Editing a minibinder against Anaerofustis dTTP/UTP pyrophosphatase

The target is dTTP/UTP pyrophosphatase from Anaerofustis.

Target sequence: MRKIILASASPRRKELLKLLDIDFDIIVSTCEEVFDEELSVYENLKNIAYSKAYDVFKDNGDNLVIGADTIVYLEGRVLLKPKDKDDARGMIKSLSGKTHSVISGISVITKEKSLKTAVETKVTFKELNDEEIEGYINTNEPYDKAGGYAVQGIAGKFISKIEGDYFNVVGLSISTLYDMLKEFR

Starting binder sequence: MKLIKVIAMDDGDMALIFRDGDKKYQAYVAYDPDTDTFSVLGRNFPDSVTDEDFEAIAEEYRRRNY

Computed backbone of the complex, before any changes:
């Protein structure tokens, strides 16, 4: 069986990949992420996931390499990691009482072929009052998370509905990746 | 073989990047705060290079920069 490499340092993706009960190595991608405003969000995420995988694959050509990228997408805007507390407040306020998308790109590369895909999951926040928002942004959780929140963390109490793959919201759709890996047997 | 870059992660993990002539290599070492130790979670070196070398390098880096 070919050695599997995860081209990501994400703590969540490391833990999620273990759910497939496979051996894998971590080799971090160092390429810059480029978002092309002329392409759809889906195409961008597929391309970014591919670029991350390829950056590692080019030096590990006998291996199977997995790349991934995830964004929070609300009403035409990509919500990145908050820059500071005021930014986090604005993000959480904008998510309050609304349904947004968590979209991930996943790519798998070997010397014989490559696949890339995008996965969308919809997440609905309850209406939040100012005390709930202030309490949350005063924790450490928002500041290294796209959209300023983690579904599996403190913000879990704010979420009323998930339509799609929960693991995609955490950072990697395990069922999608499982199906993709079947194509490389 | 020469260490040319350390990418430190917020959780204490490190990617150690080396050069040997024209080739670049990486070892990814995870930090365990409960034991204050490192372990190798990934590498693309020849089998003759041991994980203990990378753990020692990570310990030295953390001592100097933490």
């Amino acid at each position: 069986m070919r050695k599997i490499i995860l081209a990501s340092a994400s703590p969540r993706r490391k833990e999620l990949l273990k759910l497939l009960d496979i051996d894998f190595d971590i080799i971090v991608s160092t390429c810059e992420e480029v978002f092309d405003e002329e392409l759809s969000v889906y195409e961008n995420l597929k391309n970014i996931a591919y670029s991350k995988a390829y950056d590692v694959f080019k030096d590990n050509g006998d291996n199977l390499v997995i790349g991934a990228d995830t964004i929070v997408y609300l009403e035409g805007r990509v919500l990145l990691k908050p820059k500071d507390k005021d930014d986090a407040r604005g993000m959480i306020k904008s998510l309050s009482g609304k349904t947004h998308s968590v979209i991930s790109g996943i790519s798998v590369i070997t010397k014989e072929k490559s696949l890339k895909t995008a996965v969308e999951t919809k997440v609905t926040f309850k209406e939040l009052n100012d005390e709930e928002i202030e309490g949350y942004i005063n924790t450490n959780e928002p500041y290294d998370k796209a959209g300023g929140y983690a579904v599996q963390g403190i913000a879990g109490k704010f979420i009323s509905k998930i339509e799609g793959d929960y693991f995609n919201v955490v950072g990697l759709s395990i069922s999608t990746l499982y199906d993709m890996l079947k194509e490389f047997r | 073989m020469k260490l040319i870059k350390v990418i430190a992660m917020d959780d204490g993990d490190m990617a150690l990047i080396f050069r040997d002539g024209d080739k670049k290599y990486q070892a990814y070492v995870a930090y365990d705060p409960d034991t204050d130790t490192f372990s190798v979670l990934g590498r693309n070196f020849p089998d003759s290079v041991t994980d203990e070398d990378f753990e020692a390098i990570a310990e030295e880096y953390r001592r100097r920069n933490y």

All structures and binding outcomes here are predicted by computation, and none has been measured in a lab.

Round 1 makes two edits to the starting binder, Ile17Leu and Gln26Val. Relative to the start, which serves as the current lead, this variant probably binds far worse. Binder Gln26, on the third strand, lies against target Ile27 and Val28 and hydrogen bonds to the backbone of Val28, while binder Ile17, on the second strand, only grazes target Thr30. Valine is shorter than glutamine and has no amide to offer a backbone, which makes it the likelier culprit. Still, the edits come together and the variant cannot be placed reliably on the target, so that is only a suspicion. Neither edit is kept.

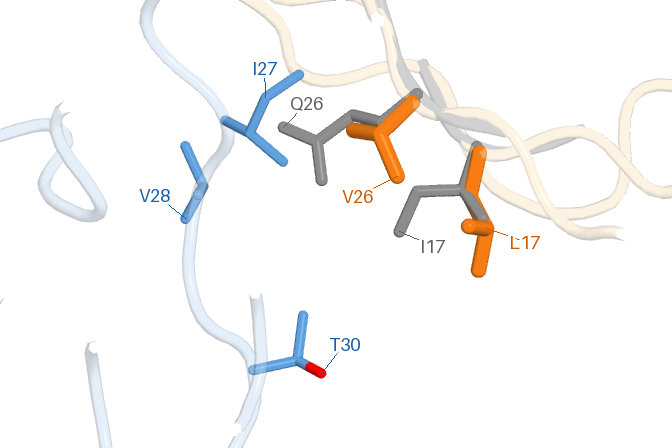
Gln26Val and Ile17Leu laid onto the earlier design's pose, with old side chains in gray, new ones in orange, and target Ile27, Val28 and Thr30 in blue. Throughout, dashed lines are the polar contacts of just the one model drawn; the text goes by what most predictions agree on, which may be fewer bonds.

Round 2 tries Asp13Asn. Assuming the binder acquires this edit, the complex is expected to be much less stable. Binder Asp13 sits on the second strand and forms a salt bridge with Lys14, on a helix of the target. Asparagine has nearly the same shape but no charge, and with it no convincing bound arrangement emerges. The natural inference is that a negative charge near target Lys14 matters, and the current lead keeps its aspartate.

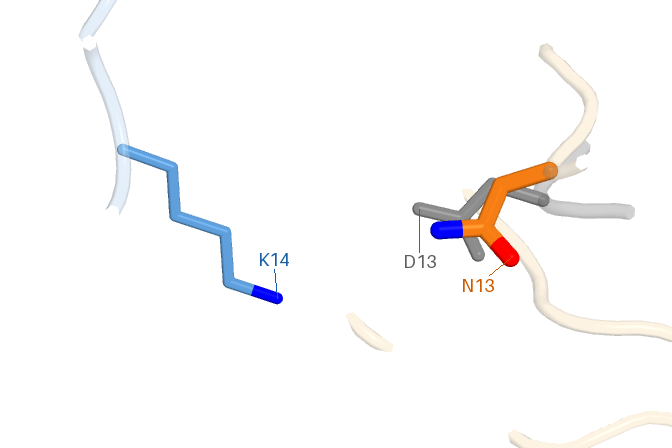
Binder edit Asp13Asn, shown with target Lys14.

Round 3 tests Gln26Tyr alone. This variant is predicted to engage the target far less strongly than the current lead does. Tyrosine can hydrogen bond, but its hydroxyl sits at the far end of a rigid ring, probably in the wrong place to reach the backbone of target Val28 as glutamine does. The ring may also fit poorly against target Ile27, though the modelled complex is too uncertain to show this. The edit is dropped.

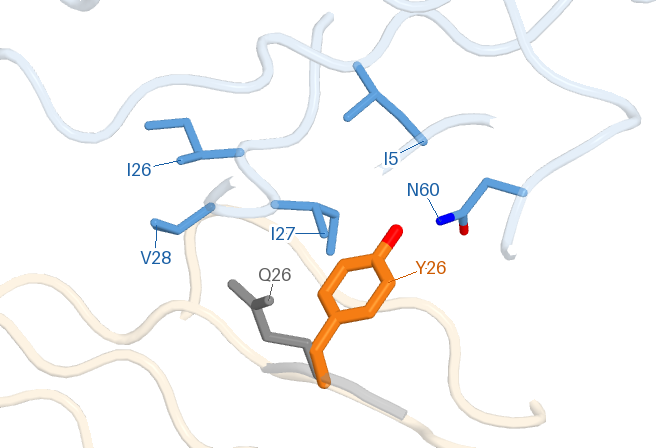
Gln26Tyr overlaid on the earlier pose, with target Ile5, Ile26, Ile27, Val28 and Asn60.

Round 4 pairs Gln26His with Arg43Ser. If the binder is given both, it will likely bind the target much worse. Binder Arg43, on the fourth strand, takes part in backbone hydrogen bonding with target Lys3 and Asp25. Serine could in principle preserve bonds made by the main chain, but it removes a positive charge near an acidic residue. Histidine is polar, yet lacks the reach and flexibility of glutamine. The variant has no dependable binding mode and the two effects cannot be separated, so both edits are left behind.

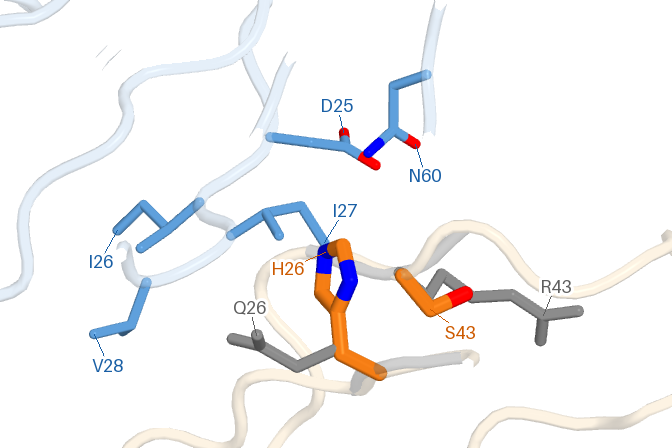
Gln26His and Arg43Ser overlaid on the earlier pose, with target Asp25, Ile26, Ile27, Val28 and Asn60.

Round 5 brings in Met9Phe. The binder carrying it outperforms the current lead in predicted binding. Methionine at this first-strand position touches target Ala9, whereas phenylalanine holds that contact and also reaches target Val28. A broad, flat ring plausibly covers these small hydrophobic side chains better than a thin, flexible chain, and it has less freedom to lose on binding. The Phe9 design becomes the current lead.

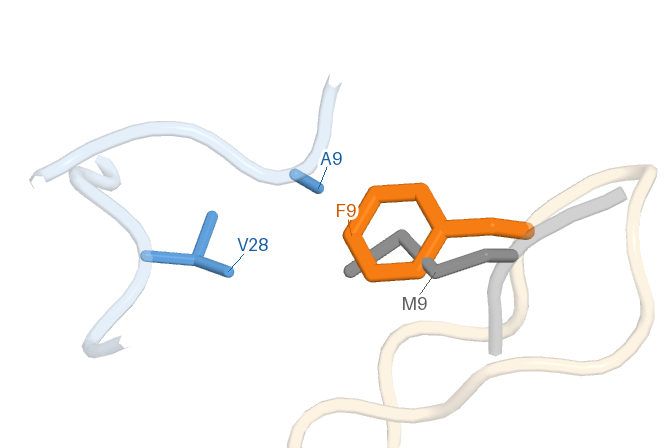
Binder edit Met9Phe, shown with target Ala9 and Val28.

Round 6 combines Gln26Phe and Leu41Glu. Relative to the current lead, the pair probably binds far worse. Binder Leu41, on the fourth strand, hydrogen bonds main chain to main chain with target Ile26, as neighbouring strands in a sheet do, and also rests against that residue. Glutamate puts a charge in place of this greasy side chain, while phenylalanine removes the amide that binder Gln26 presents to target Val28. With no trustworthy complex to inspect, this round alone cannot assign the blame. The current lead stands.

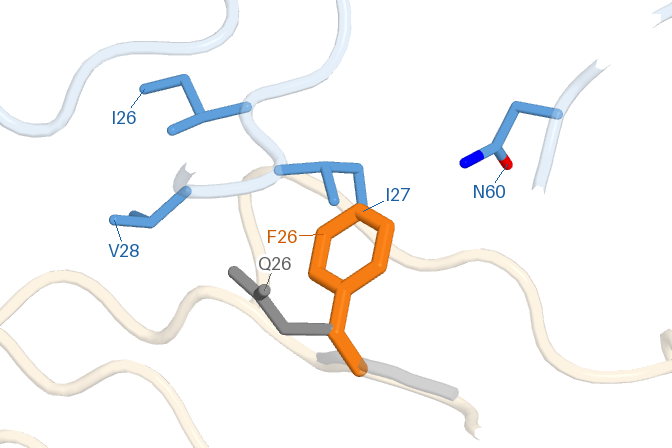
Gln26Phe overlaid on the earlier pose, with target Ile26, Ile27, Val28 and Asn60.

Round 7 tries Gln26Met. With this edit in the binder, the complex is predicted to be much less stable. Methionine is an informative comparison because it roughly matches glutamine in length and flexibility, and ought to be able to lie along target Ile27 and Val28. Even so, the variant finds no well-defined position on the target. That suggests the hydrogen bond to the Val28 backbone is what sets glutamine apart, and the edit is discarded.

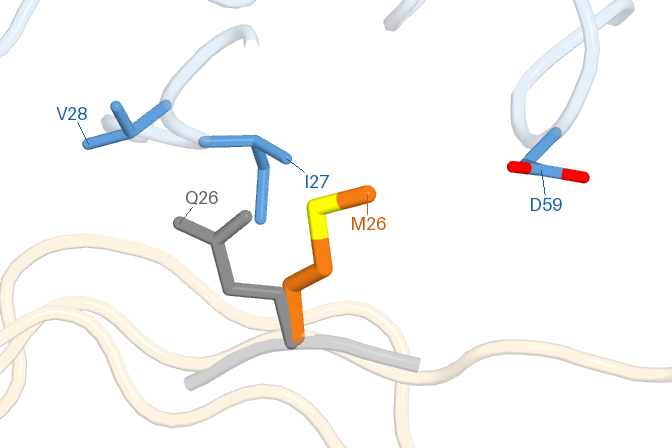
Gln26Met overlaid on the earlier pose, with target Ile27, Val28 and Asp59.

Round 8 makes the edit Phe54Leu, in the binder's first helix. This variant is computed to engage the target more strongly than the current lead does. Neither the old residue nor the new one makes lasting contact with the target. Elsewhere, binder Asn44 now settles against target Ile27, and binder Asp11 gives up its salt bridge to target Lys14. A smaller side chain might let the binder's own fold adjust, but the contacts do not really explain the gain. Leu54 is carried forward along with Phe9.

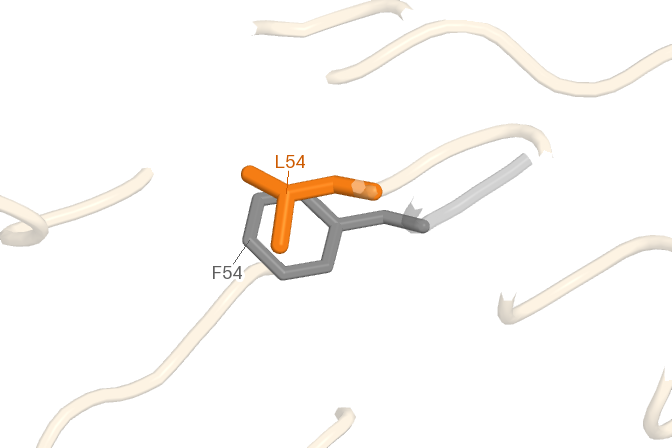
Binder edit Phe54Leu, with no target residue near enough to be drawn.

Round 9 applies Phe9Arg and Gln26His together. Given these edits, the binder will likely bind the target far worse. Arginine replaces the ring covering target Ala9 and Val28 with a charged group that neither side chain can complement, and histidine again displaces the glutamine that bonds to the target backbone. Either could be harmful, and the prediction yields no credible complex that would tell them apart. Neither is adopted.

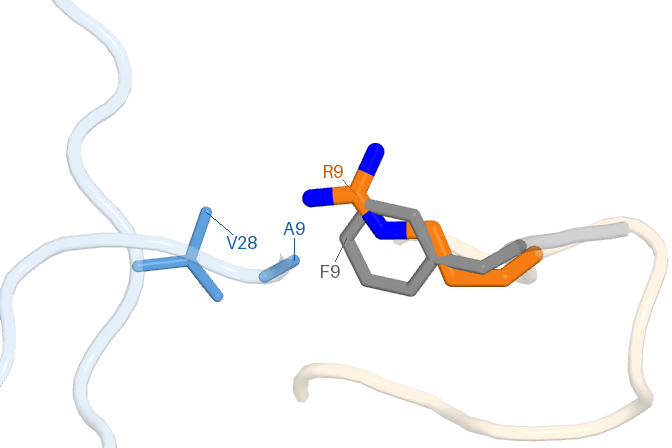
Phe9Arg overlaid on the earlier pose, with target Ala9 and Val28.

Round 10 tests Tyr28Leu. The binder carrying it falls far short of the current lead in predicted binding. Binder Tyr28 lies on the same face of the third strand as Gln26 and spreads over target Ala9, Ile26 and Val28. Leucine is hydrophobic too, but it is shorter and lacks a flat face, so it probably cannot span that patch. No reliable placement is found for the variant, and tyrosine stays.

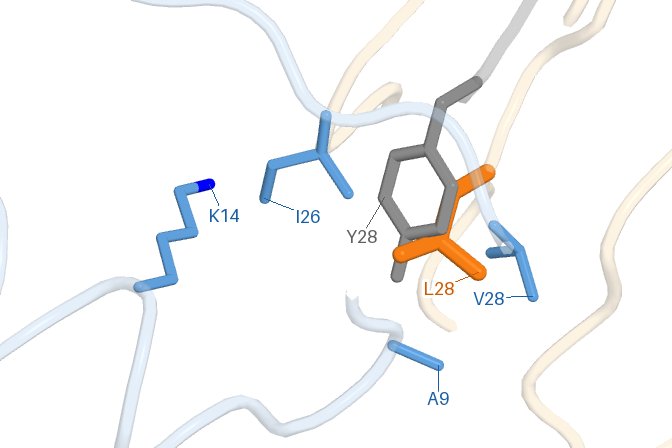
Binder edit Tyr28Leu, shown with target Ala9, Lys14, Ile26 and Val28.

Round 11 takes Gln26Phe by itself. Compared with the current lead, it probably binds much worse. Glutamine's packing with target Ile27 and Val28 and its hydrogen bond give way to a complex too uncertain to read. Those hydrophobic neighbours might seem to invite a phenyl ring, but the ring cannot satisfy a polar backbone group. The edit is rejected, and it now looks sufficient to account for round 6, whatever Leu41Glu contributes there.

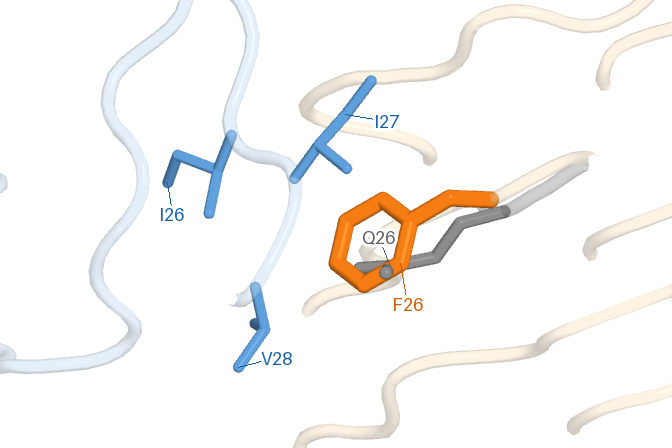
Gln26Phe overlaid on the earlier pose, with target Ile26, Ile27 and Val28.

Round 12 joins Gln26Val with Leu41Asn. Assuming the binder acquires both, the complex is expected to be far less stable. Valine cannot reproduce glutamine's bond to target Val28. Asparagine offers target Ile26 less hydrophobic surface than leucine and is generally less at home in a strand. The variant has no clear binding mode, and since every replacement of binder Gln26 so far fares badly, little can be concluded about Asn41. The current lead is unchanged.

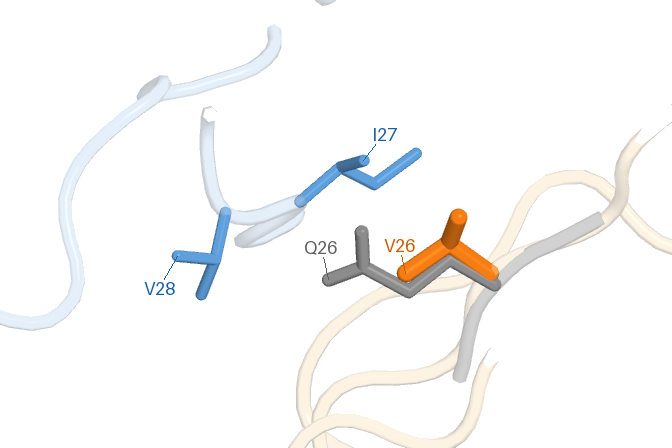
Gln26Val overlaid on the earlier pose, with target Ile27 and Val28.

Round 13 combines Val29Thr and Leu41Glu. This variant is predicted to engage the target more strongly than the current lead does. Binder Glu41 loses leucine's packing against target Ile26, but preserves the main-chain hydrogen bond and adds a salt bridge to target Lys14. Binder Asp13 loses its own bridge to that lysine, so the lysine in effect changes partners. Binder position 29, on the third strand, has no persistent target contact as either valine or threonine. The new salt bridge is an appealing explanation, but neither edit is tested alone, so the credit belongs to the pair. Both enter the current lead.

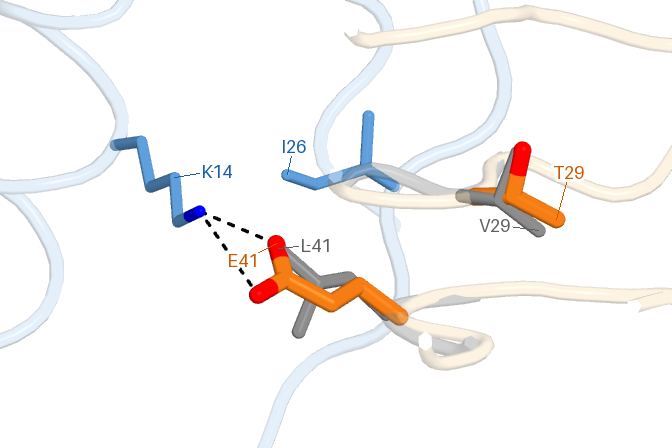
Binder edits Leu41Glu and Val29Thr, shown with target Lys14 and Ile26.

Round 14 tries Tyr28Leu on this updated background. If the binder is given the edit, it will likely bind far worse. Binder Tyr28 now contacts target Ile26 and Val28 but no longer Ala9, and still the leucine variant cannot be positioned with any certainty. Seeing the same result in two backgrounds strengthens the inference that this spot needs the size or shape of the aromatic side chain. Tyrosine is retained.

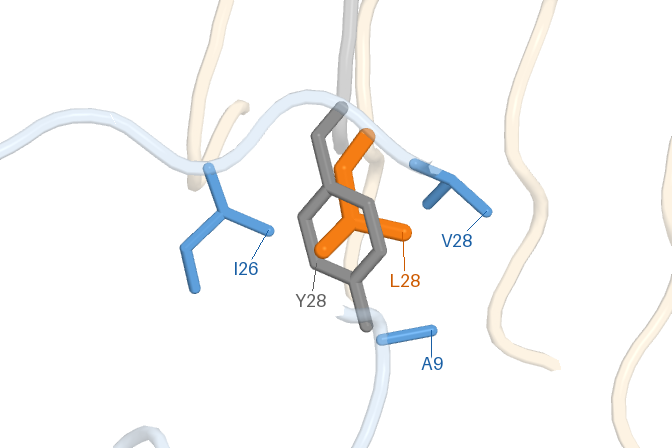
Binder edit Tyr28Leu, shown with target Ala9, Ile26 and Val28.

Round 15 tests Phe9Tyr. The binder carrying it roughly matches the current lead in predicted binding. Tyrosine keeps the contact with target Ala9 but not with Val28, and binder Ala15 also comes away from target Val28. These losses carry no clear cost, so the benefit in round 5 may owe more to having an aromatic ring here than to the Val28 contact specifically. The current lead keeps Phe9.

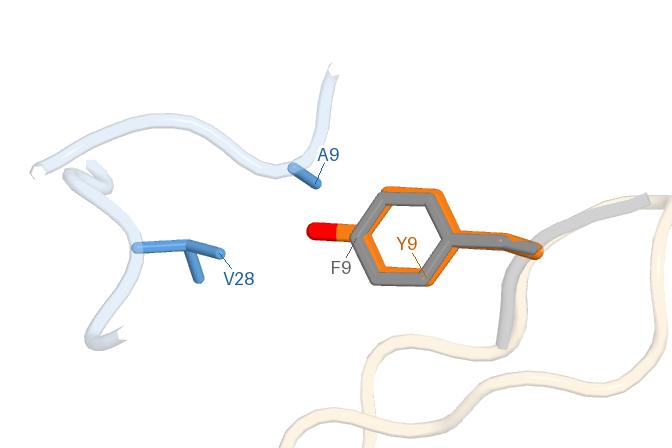
Binder edit Phe9Tyr, shown with target Ala9 and Val28.

The best design overall is the one from round 13, carrying Met9Phe, Val29Thr, Leu41Glu and Phe54Leu. It is predicted to bind far better than the start, and its interface is modelled with confidence.

Final binder sequence: MKLIKVIAFDDGDMALIFRDGDKKYQAYTAYDPDTDTFSVEGRNFPDSVTDEDLEAIAEEYRRRNY

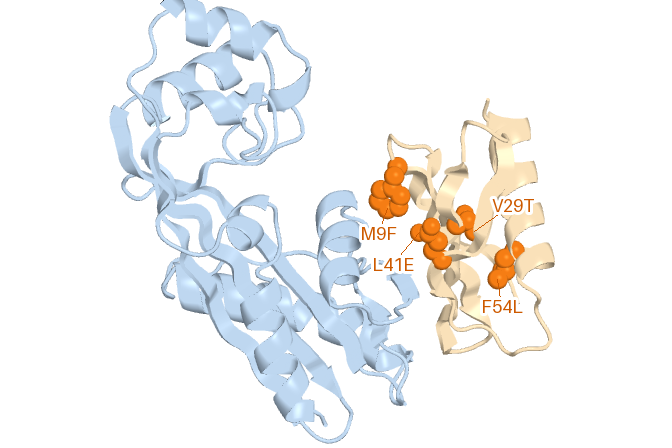
The whole final complex, with the target in pale blue, the binder in pale orange, and side chains that differ from the start as orange spheres.

The predictions favor a binder that pairs with the target strand running from Asp25 to Ile27 and covers the hydrophobic patch formed by target Ala9, Ile26 and Val28. Binder positions 41 and 43 supply backbone hydrogen bonds, and position 26 calls for glutamine, which combines packing with a bond to the target Val28 backbone. Over the patch, the favored binder residues are tyrosine at 28 and either phenylalanine or tyrosine at 9. In the final model, binder Ala15 also touches target Val28, binder Asn44 meets target Ile27 and hydrogen bonds to target Asn60, and binder Lys23 bonds to the backbone of target Asp59, though no edit probes those positions.

The predictions also favor an acidic partner for target Lys14, supplied in the end by binder Glu41, which arrives together with Thr29. Leucine at binder position 54 helps for reasons that remain unclear. The changes they disfavor are replacing binder Gln26, even with a side chain of similar size, shrinking binder Tyr28 to leucine, and neutralizing binder Asp13 while it is paired with the target's lysine.